# Designing a minibinder for the helical face of a bacterial Fido domain

The binder covers a largely helical surface of a bacterial Fido domain-containing protein. Phenylalanines and leucines form a hydrophobic patch there, bordered by charged and polar side chains, with a stretch of strand and loop to one side.

Target sequence: MIYLTIEEVYFLHELSLQKAGGRPGVRDFTLIHSAVSRPAATFAGIDLYKDIYQKGAALIHSLILNHPFEDANKRTGFFSLNAFFHKNGYELKFTENEGIKLCLKIENKSYSFKNIASWLKKNTRKI

Starting minibinder, 63 residues: MTKEEIKEFVKEVYKEYKKKGGSFDFDNFFIITLIKRFSKNKNKDLDILRELFKEAIEFEKEQ

Predicted complex (target, then binder):
Amino acid sequence: MIYLTIEEVYFLHELSLQKAGGRPGVRDFTLIHSAVSRPAATFAGIDLYKDIYQKGAALIHSLILNHPFEDANKRTGFFSLNAFFHKNGYELKFTENEGIKLCLKIENKSYSFKNIASWLKKNTRKI
Amino acid sequence: MTKEEIKEFVKEVYKEYKKKGGSFDFDNFFIITLIKRFSKNKNKDLDILRELFKEAIEFEKEQ
């Protein structure tokens, strides 16, 4: 499993602002670290998130709900998910508009963690 | 990179994007190229990466 670095997520946030606009800046650096670290989290030496779909869900869920940046948290979450999946040989099968709808359902909490992981499993493919 | 080299690079990536017939928008496909270059260069050429993405956004509008 290849994980994103904090530096890579910062870069993706910059690209998100370049695309969509908004205020630059970090609300809380520890929330960025927490979100980026979550996919690799373990308990008693066992991965908390067992496959790429759960790991991807943990990543985008944390980036959106932790709100670590001033603006563009949803688009940064989407760009980060895309980059994370591609690093591991997976490709997203949905448009940006469909990704934004997913992000809104995460943000308003209508999608649980399990719903996000299930949705990703149905909407990605192995390269 | 010159402005001309940047435009040519974006065109080449767009050709690959079209060949794959992906469900992504072009700028999302282009992000993969940018993150690979970012990871390889360890922050050295950020201005070039910013210009590449700017051109990719503008190129997509013209299609």
């Amino acid at each position: 499993m290849i994980y994103l670095t904090i530096e890579e997520v910062y870069f993706l946030h910059e690209l998100s602002l370049q695309k969509a606009g908004g205020r630059p800046g970090v609300r809380d650096f520890t929330l960025i670290h927490s979100a980026v670290s979550r996919p690799a989290a373990t308990f008693a030496g066992i991965d908390l998130y067992k496959d790429i779909y759960q790991k991807g869900a943990a990543l985008i869920h944390s980036l959106i709900l932790n709100h670590p940046f001033e603006d563009a948290n949803k688009r940064t979450g989407f760009f980060s998910l895309n980059a994370f999946f591609h690093k591991n040989g997976y490709e997203l099968k949905f448009t940006e508009n469909e990704g934004i709808k997913l992000c809104l359902k995460i943000e308003n909490k209508s999608y649980s963690f399990k719903n996000i992981a299930s949705w990703l499993k149905k909407n990605t493919r192995k390269i | 990179m010159t402005k001309e080299e940047i435009k040519e690079f974006v065109k080449e990536v767009y050709k690959e994007y079209k060949k794959k017939g992906g469900s992504f928008d072009f700028d999302n496909f282009f992000i993969i190229t940018l993150i690979k270059r970012f990871s390889k260069n360890k922050n050295k050429d950020l201005d070039i990466l910013r210009e590449l993405f700017k051109e990719a956004i503008e190129f997509e509008k013209e299609q």

Every structure and binding outcome described here is computed, not measured.

Binder helix 2 lies across target F11, L12, L15 and F79. Helix 3 runs beside it, from target F11 to K19, and the loop before helix 2 sits near target L92 and E96. Each round edits the best design so far.

## Helix 2 and its flanks

Round 1 makes I31H+R50V. Binder I31 rests on target F79, while R50 forms a salt bridge with target E14 and a backbone hydrogen bond to target Q18. The variant is far less likely to bind, by the model. It cannot be placed reliably, so polarity in the patch and a missing salt bridge are only possible causes.

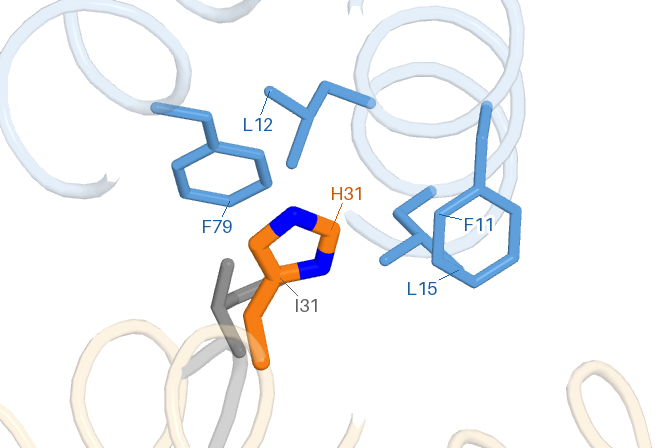
I31H is laid onto the earlier pose, with the old side chain gray, the new one orange, and target F11, L12, L15 and F79 blue. In every panel, a dashed line is a polar contact in that particular model; some don't hold up in repeat predictions, and the text doesn't count them.

Round 2 tries D25K+I35K. Binder D25 hydrogen-bonds to the backbone of target E96, and I35 sits against target E8, F11 and L12. The pair is predicted to be strongly deleterious, and no dependable pose emerges. Burying a lysine at position 35 is a plausible cost, though D25K may contribute.

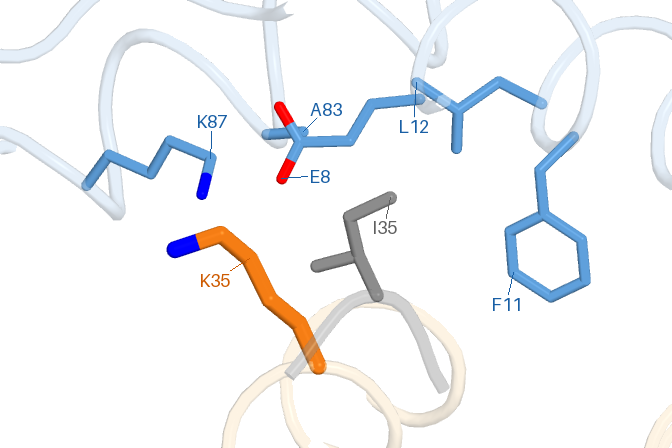
I35K is overlaid on the earlier pose near target E8, F11 and L12.

Round 3 introduces K20R+S23Y. Binder K20, in helix 1, has no consistent partner, and S23 only grazes target L92, F94 and T95. The design ranks better, and both edits are carried forward. R20 forms a salt bridge with target E91, Y23 brushes target L92, and binder F53 gains contact with target F79. The new charge pair may explain the gain, but neither edit is tested alone.

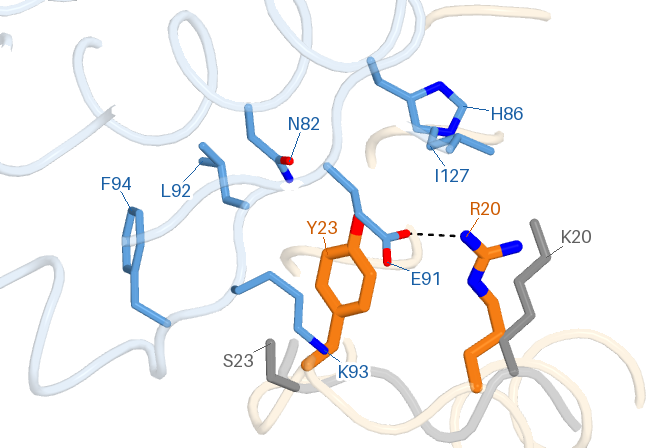
K20R+S23Y is shown with target E91, L92, K93 and F94.

Round 4 makes N28T+F38L. Binder N28 touches target F78 and F79 and has a backbone hydrogen bond to target N82, while F38 covers target E7, E8 and F11. A weaker binder is expected. T28 keeps the hydrogen bond but loses target F78, L38 loses target E7, and binder I35 comes away from target F11. Both replacements probably fill their sites less well.

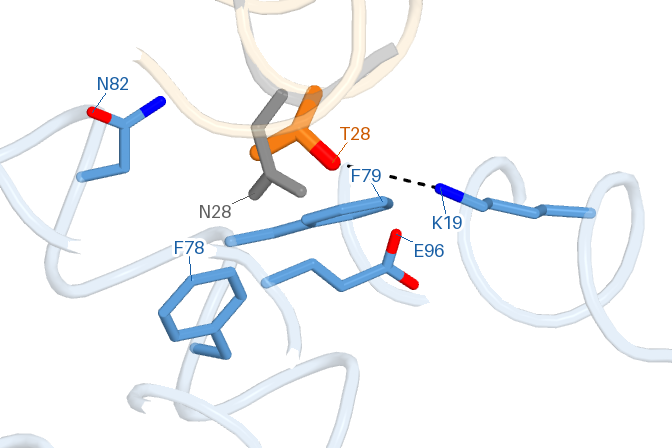
N28T is shown among target F78, F79, N82 and E96.

Round 5 puts G22I+F24S in the loop, where binder G22 has no regular contact and F24 leans on target T95. The change is predicted to be neutral and is not kept. I22 skims target E91, and S24 lightly touches target F94, T95 and E96, suggesting that the ring at position 24 adds little.

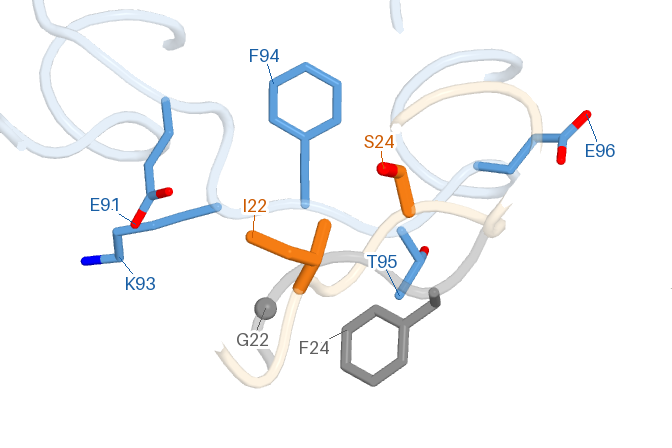
G22I+F24S appears beside target E91, F94, T95 and E96.

## Side chains over the target's helices

Round 6 tries I32Y+L34F. Binder I32 lies against target N82 and H86, and L34 against target F11 and L15. The result ranks far worse, with no trustworthy placement. One or both aromatic rings may be too bulky for the space between the helices.

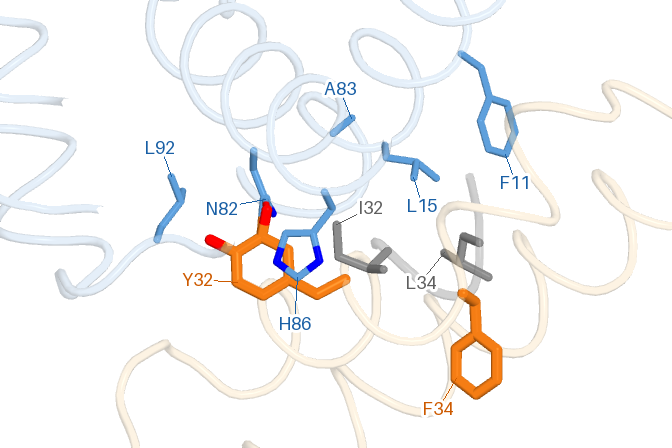
I32Y+L34F is shown with target F11, L15, N82 and H86.

Round 7 combines K36D+F38L. Binder K36 just reaches target H86, and F38 spans target E7, E8 and F11. The edits are predicted to be harmful. D36 remains at the fringe of target H86, while L38 again loses target E7 and binder I35 loses target F11. A new salt bridge from binder K44 to target E7 apparently does not compensate.

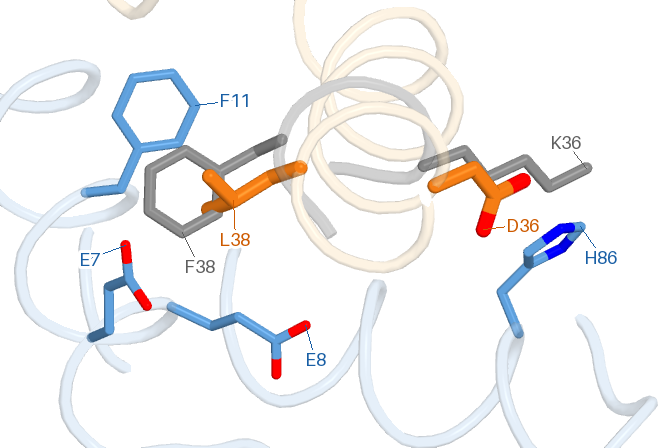
K36D+F38L is drawn with target E7, E8, F11 and H86.

Round 8 makes I31A+R50K. Binder I31 now contacts target L15 and F79, and R50 engages target E14 and Q18. By the model, this variant is less likely to bind. K50 preserves the salt bridge and backbone hydrogen bond, but A31 hardly reaches target L15. Binder N28 also loses its bond to target N82, and F53 its contact with target K19. Reduced hydrophobic bulk at position 31 seems the likelier cause.

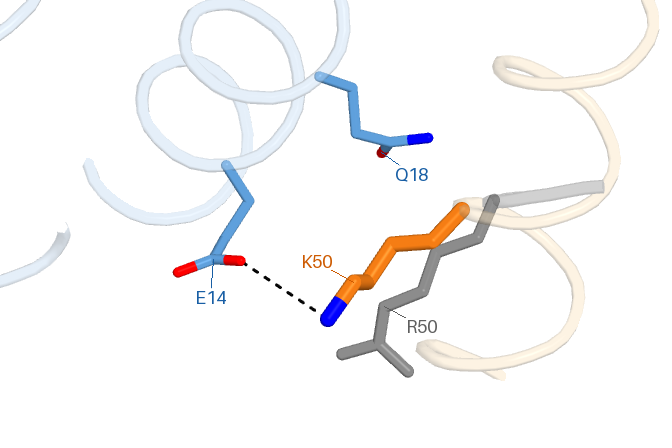
R50K is shown next to target E14 and Q18.

Round 9 introduces G22W+F38W. Binder G22 lacks a stable partner, whereas F38 rests on target E7, E8 and F11. This is expected to be a much weaker binder. W22 reaches target R125, and W38 keeps target E7 and F11 but loses E8. These modest contact changes do not explain so large a drop.

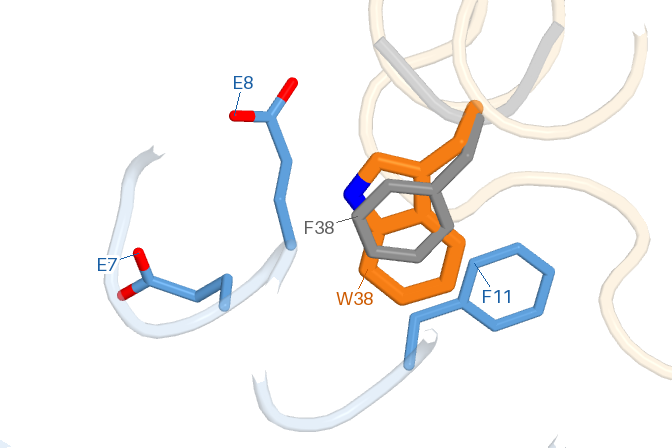
F38W is drawn against target E7, E8 and F11.

Round 10 places F53L+I57D in helix 3. Binder F53 contacts target L15, Q18, K19 and F79, and I57 also meets target K19. The design ranks about the same and is not adopted. L53 retains all but target F79, and D57 forms a salt bridge with target K19. The binder's loop gains contacts, while R20 loses its bridge to target E91, so gains and losses may cancel.

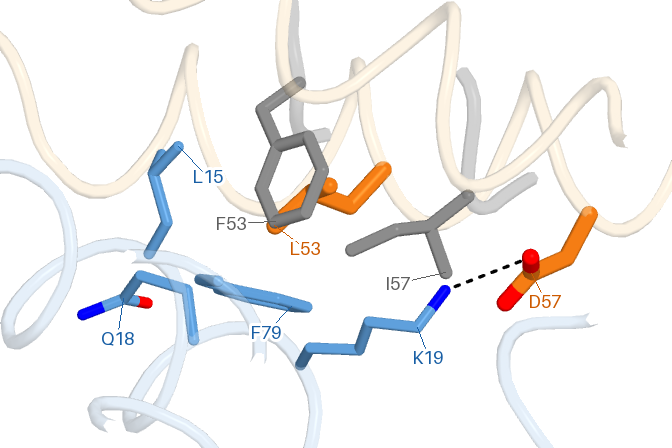
F53L+I57D appears with target L15, Q18, K19 and F79.

Round 11 tries I31W+I57E. Binder I31 sits on target L15 and F79, and I57 on target K19. The combination is predicted to be very harmful, and its binding position is uncertain. Since an acid at position 57 is tolerated in round 10, crowding by W31 is the more plausible reason.

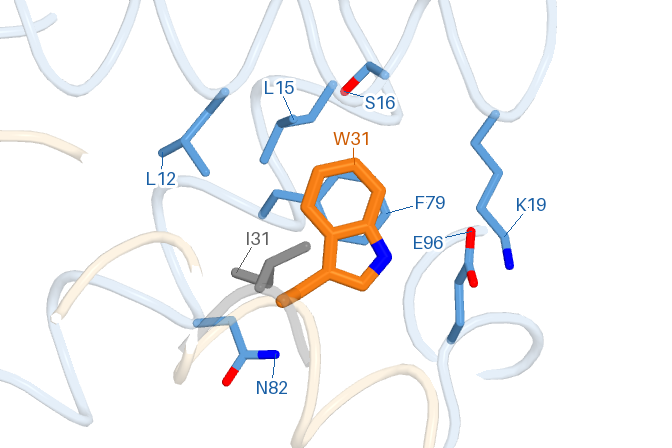
I31W is superposed on the earlier pose among target L12, L15, K19 and F79.

Round 12 makes I32A+E60Q. Binder I32 meets target N82 and H86, and E60 only brushes target K19. The model rates binding as far less likely. A32 keeps both neighbours and Q60 has no lasting contact, but binder L34 loses target F11 and L15, and F38 loses target E7. The smaller side chain at position 32 may let helix 2 shift.

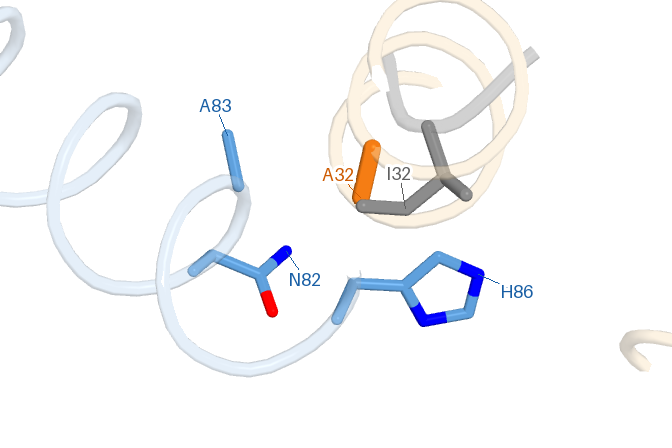
I32A is shown facing target N82, A83 and H86.

## The loop and the two contact helices

Round 13 combines D25I+R50A. Binder D25 lies against the like-charged target E96, and R50 bonds with target E14 and Q18. The variant ranks far worse. I25 settles on target F94 and T95, and A50 touches target Q18 without either polar bond. Binder R20 loses target E91, and I31 loses target L15. These losses may outweigh any relief of charge repulsion.

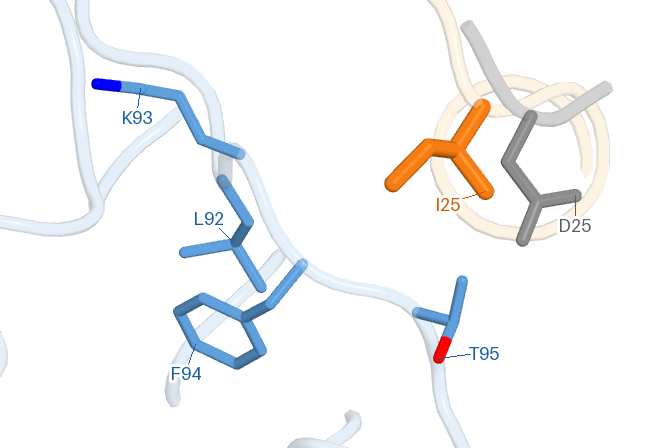
D25I is shown near target F94 and T95, with the old binder laid onto the new pose.

Round 14 pairs I31A+F38L. Binder I31 covers target L15 and F79, and F38 covers target E7, E8 and F11. Together they are predicted to be strongly deleterious. A31 retains only target F79, while L38 keeps the same partners. The losses at binder N28 and F53 in round 8 recur, as does that at I35 in rounds 4 and 7, suggesting that the costs of the two smaller side chains add up.

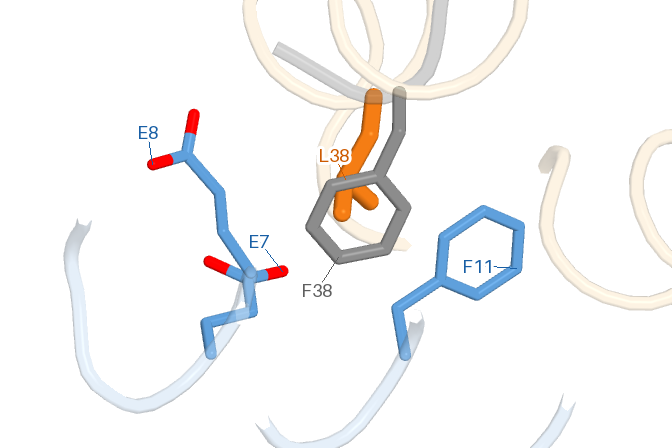
F38L appears beside target E7, E8 and F11.

Round 15 makes R50H+K54L. Binder R50 pairs with target E14 and bonds to target Q18, which K54 only grazes. The edits are predicted to be harmless, but bring no gain and are dropped. H50 lies against both target residues and adds a hydrogen bond to Q18, while L54 stays peripheral. That bond may make up for the missing salt bridge.

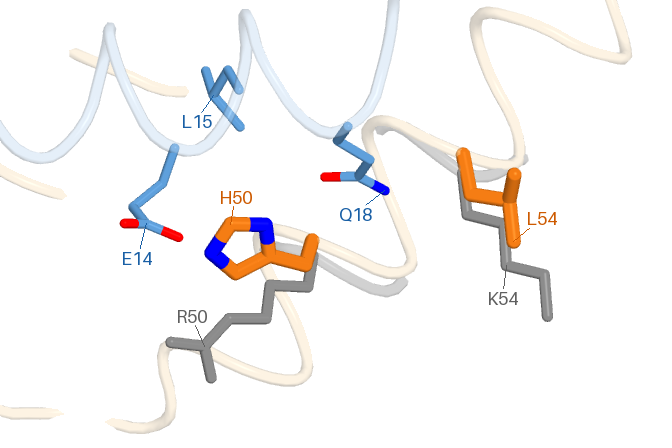
R50H+K54L is drawn with target E14, L15 and Q18.

Round 16 tries F24V+I57L. Binder F24 touches target T95, and I57 touches target K19. A stronger binder is expected, and this becomes the best design so far. V24 lightly contacts target F78, L92 and F94, and L57 stays on target K19. Binder D25 is no longer close to target E96, and F53 leaves target F79. Reduced repulsion may help, though the contacts give no clear explanation.

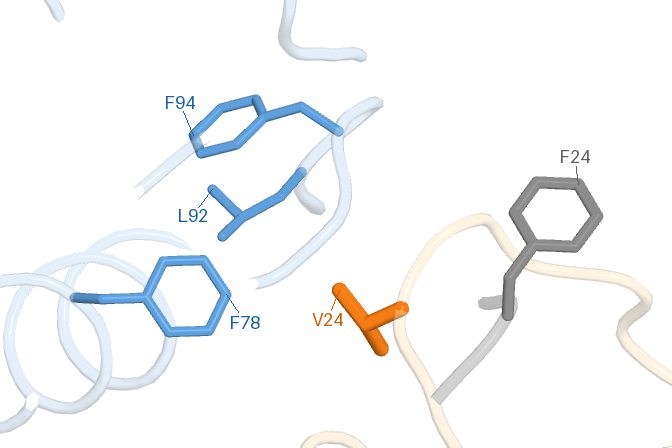
F24V is shown by target F78, L92 and F94, with the old binder overlaid on the new pose.

Round 17 introduces N28T+L46K. Binder N28 now touches target F78 and hydrogen-bonds to target N82 and E96, while L46 rests on target F11. The design ranks worse. T28 loses the bond to target E96, and binder D25 approaches that acid again. K46 keeps target F11 and adds a salt bridge to target E14. The changes around target E96 could be responsible, as could a charge beside the hydrophobic patch.

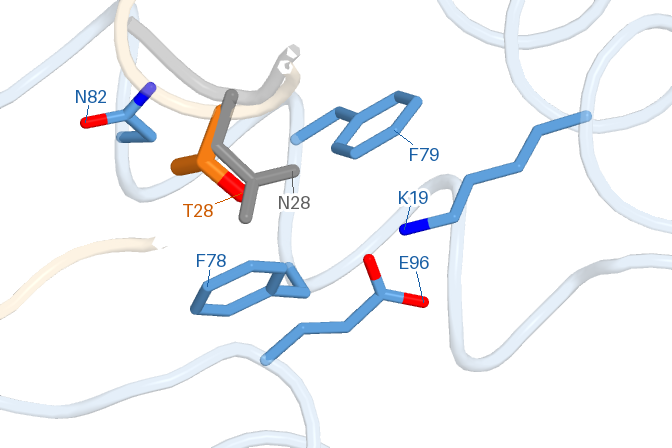
N28T appears with target F78, N82 and E96.

## The interface as a whole

The best design overall comes from round 16, carries K20R+S23Y+F24V+I57L, and ranks far better than the start.

Final sequence: MTKEEIKEFVKEVYKEYKKRGGYVDFDNFFIITLIKRFSKNKNKDLDILRELFKEALEFEKEQ

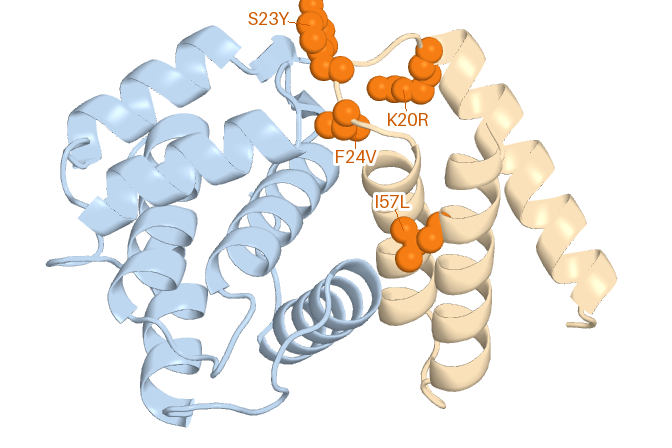
The final complex has the target in pale blue and the binder in pale orange, with side chains changed from the start as orange spheres.

The predictions favor a closely fitted hydrophobic face on binder helix 2. That means medium aliphatic side chains at I31, I32, L34 and I35, over target F11, L12, L15, F79 and H86, with F38 against target E7, E8 and F11. Asparagine appears to suit position 28, where it can bond to target N82 and E96. Because all edits come in pairs, these individual preferences are inferences.

The predicted gains lie at the rim, where binder R20 pairs with target E91, Y23 ends up against target K93, F94 and R125, and L57 meets target K19. Position 24 accepts smaller side chains, and position 50 seems to suit a sizeable polar residue that reaches target E14 and Q18. The predictions argue against small nonpolar residues at position 50, and against shrinking, enlarging or adding charge to the hydrophobic face of helix 2.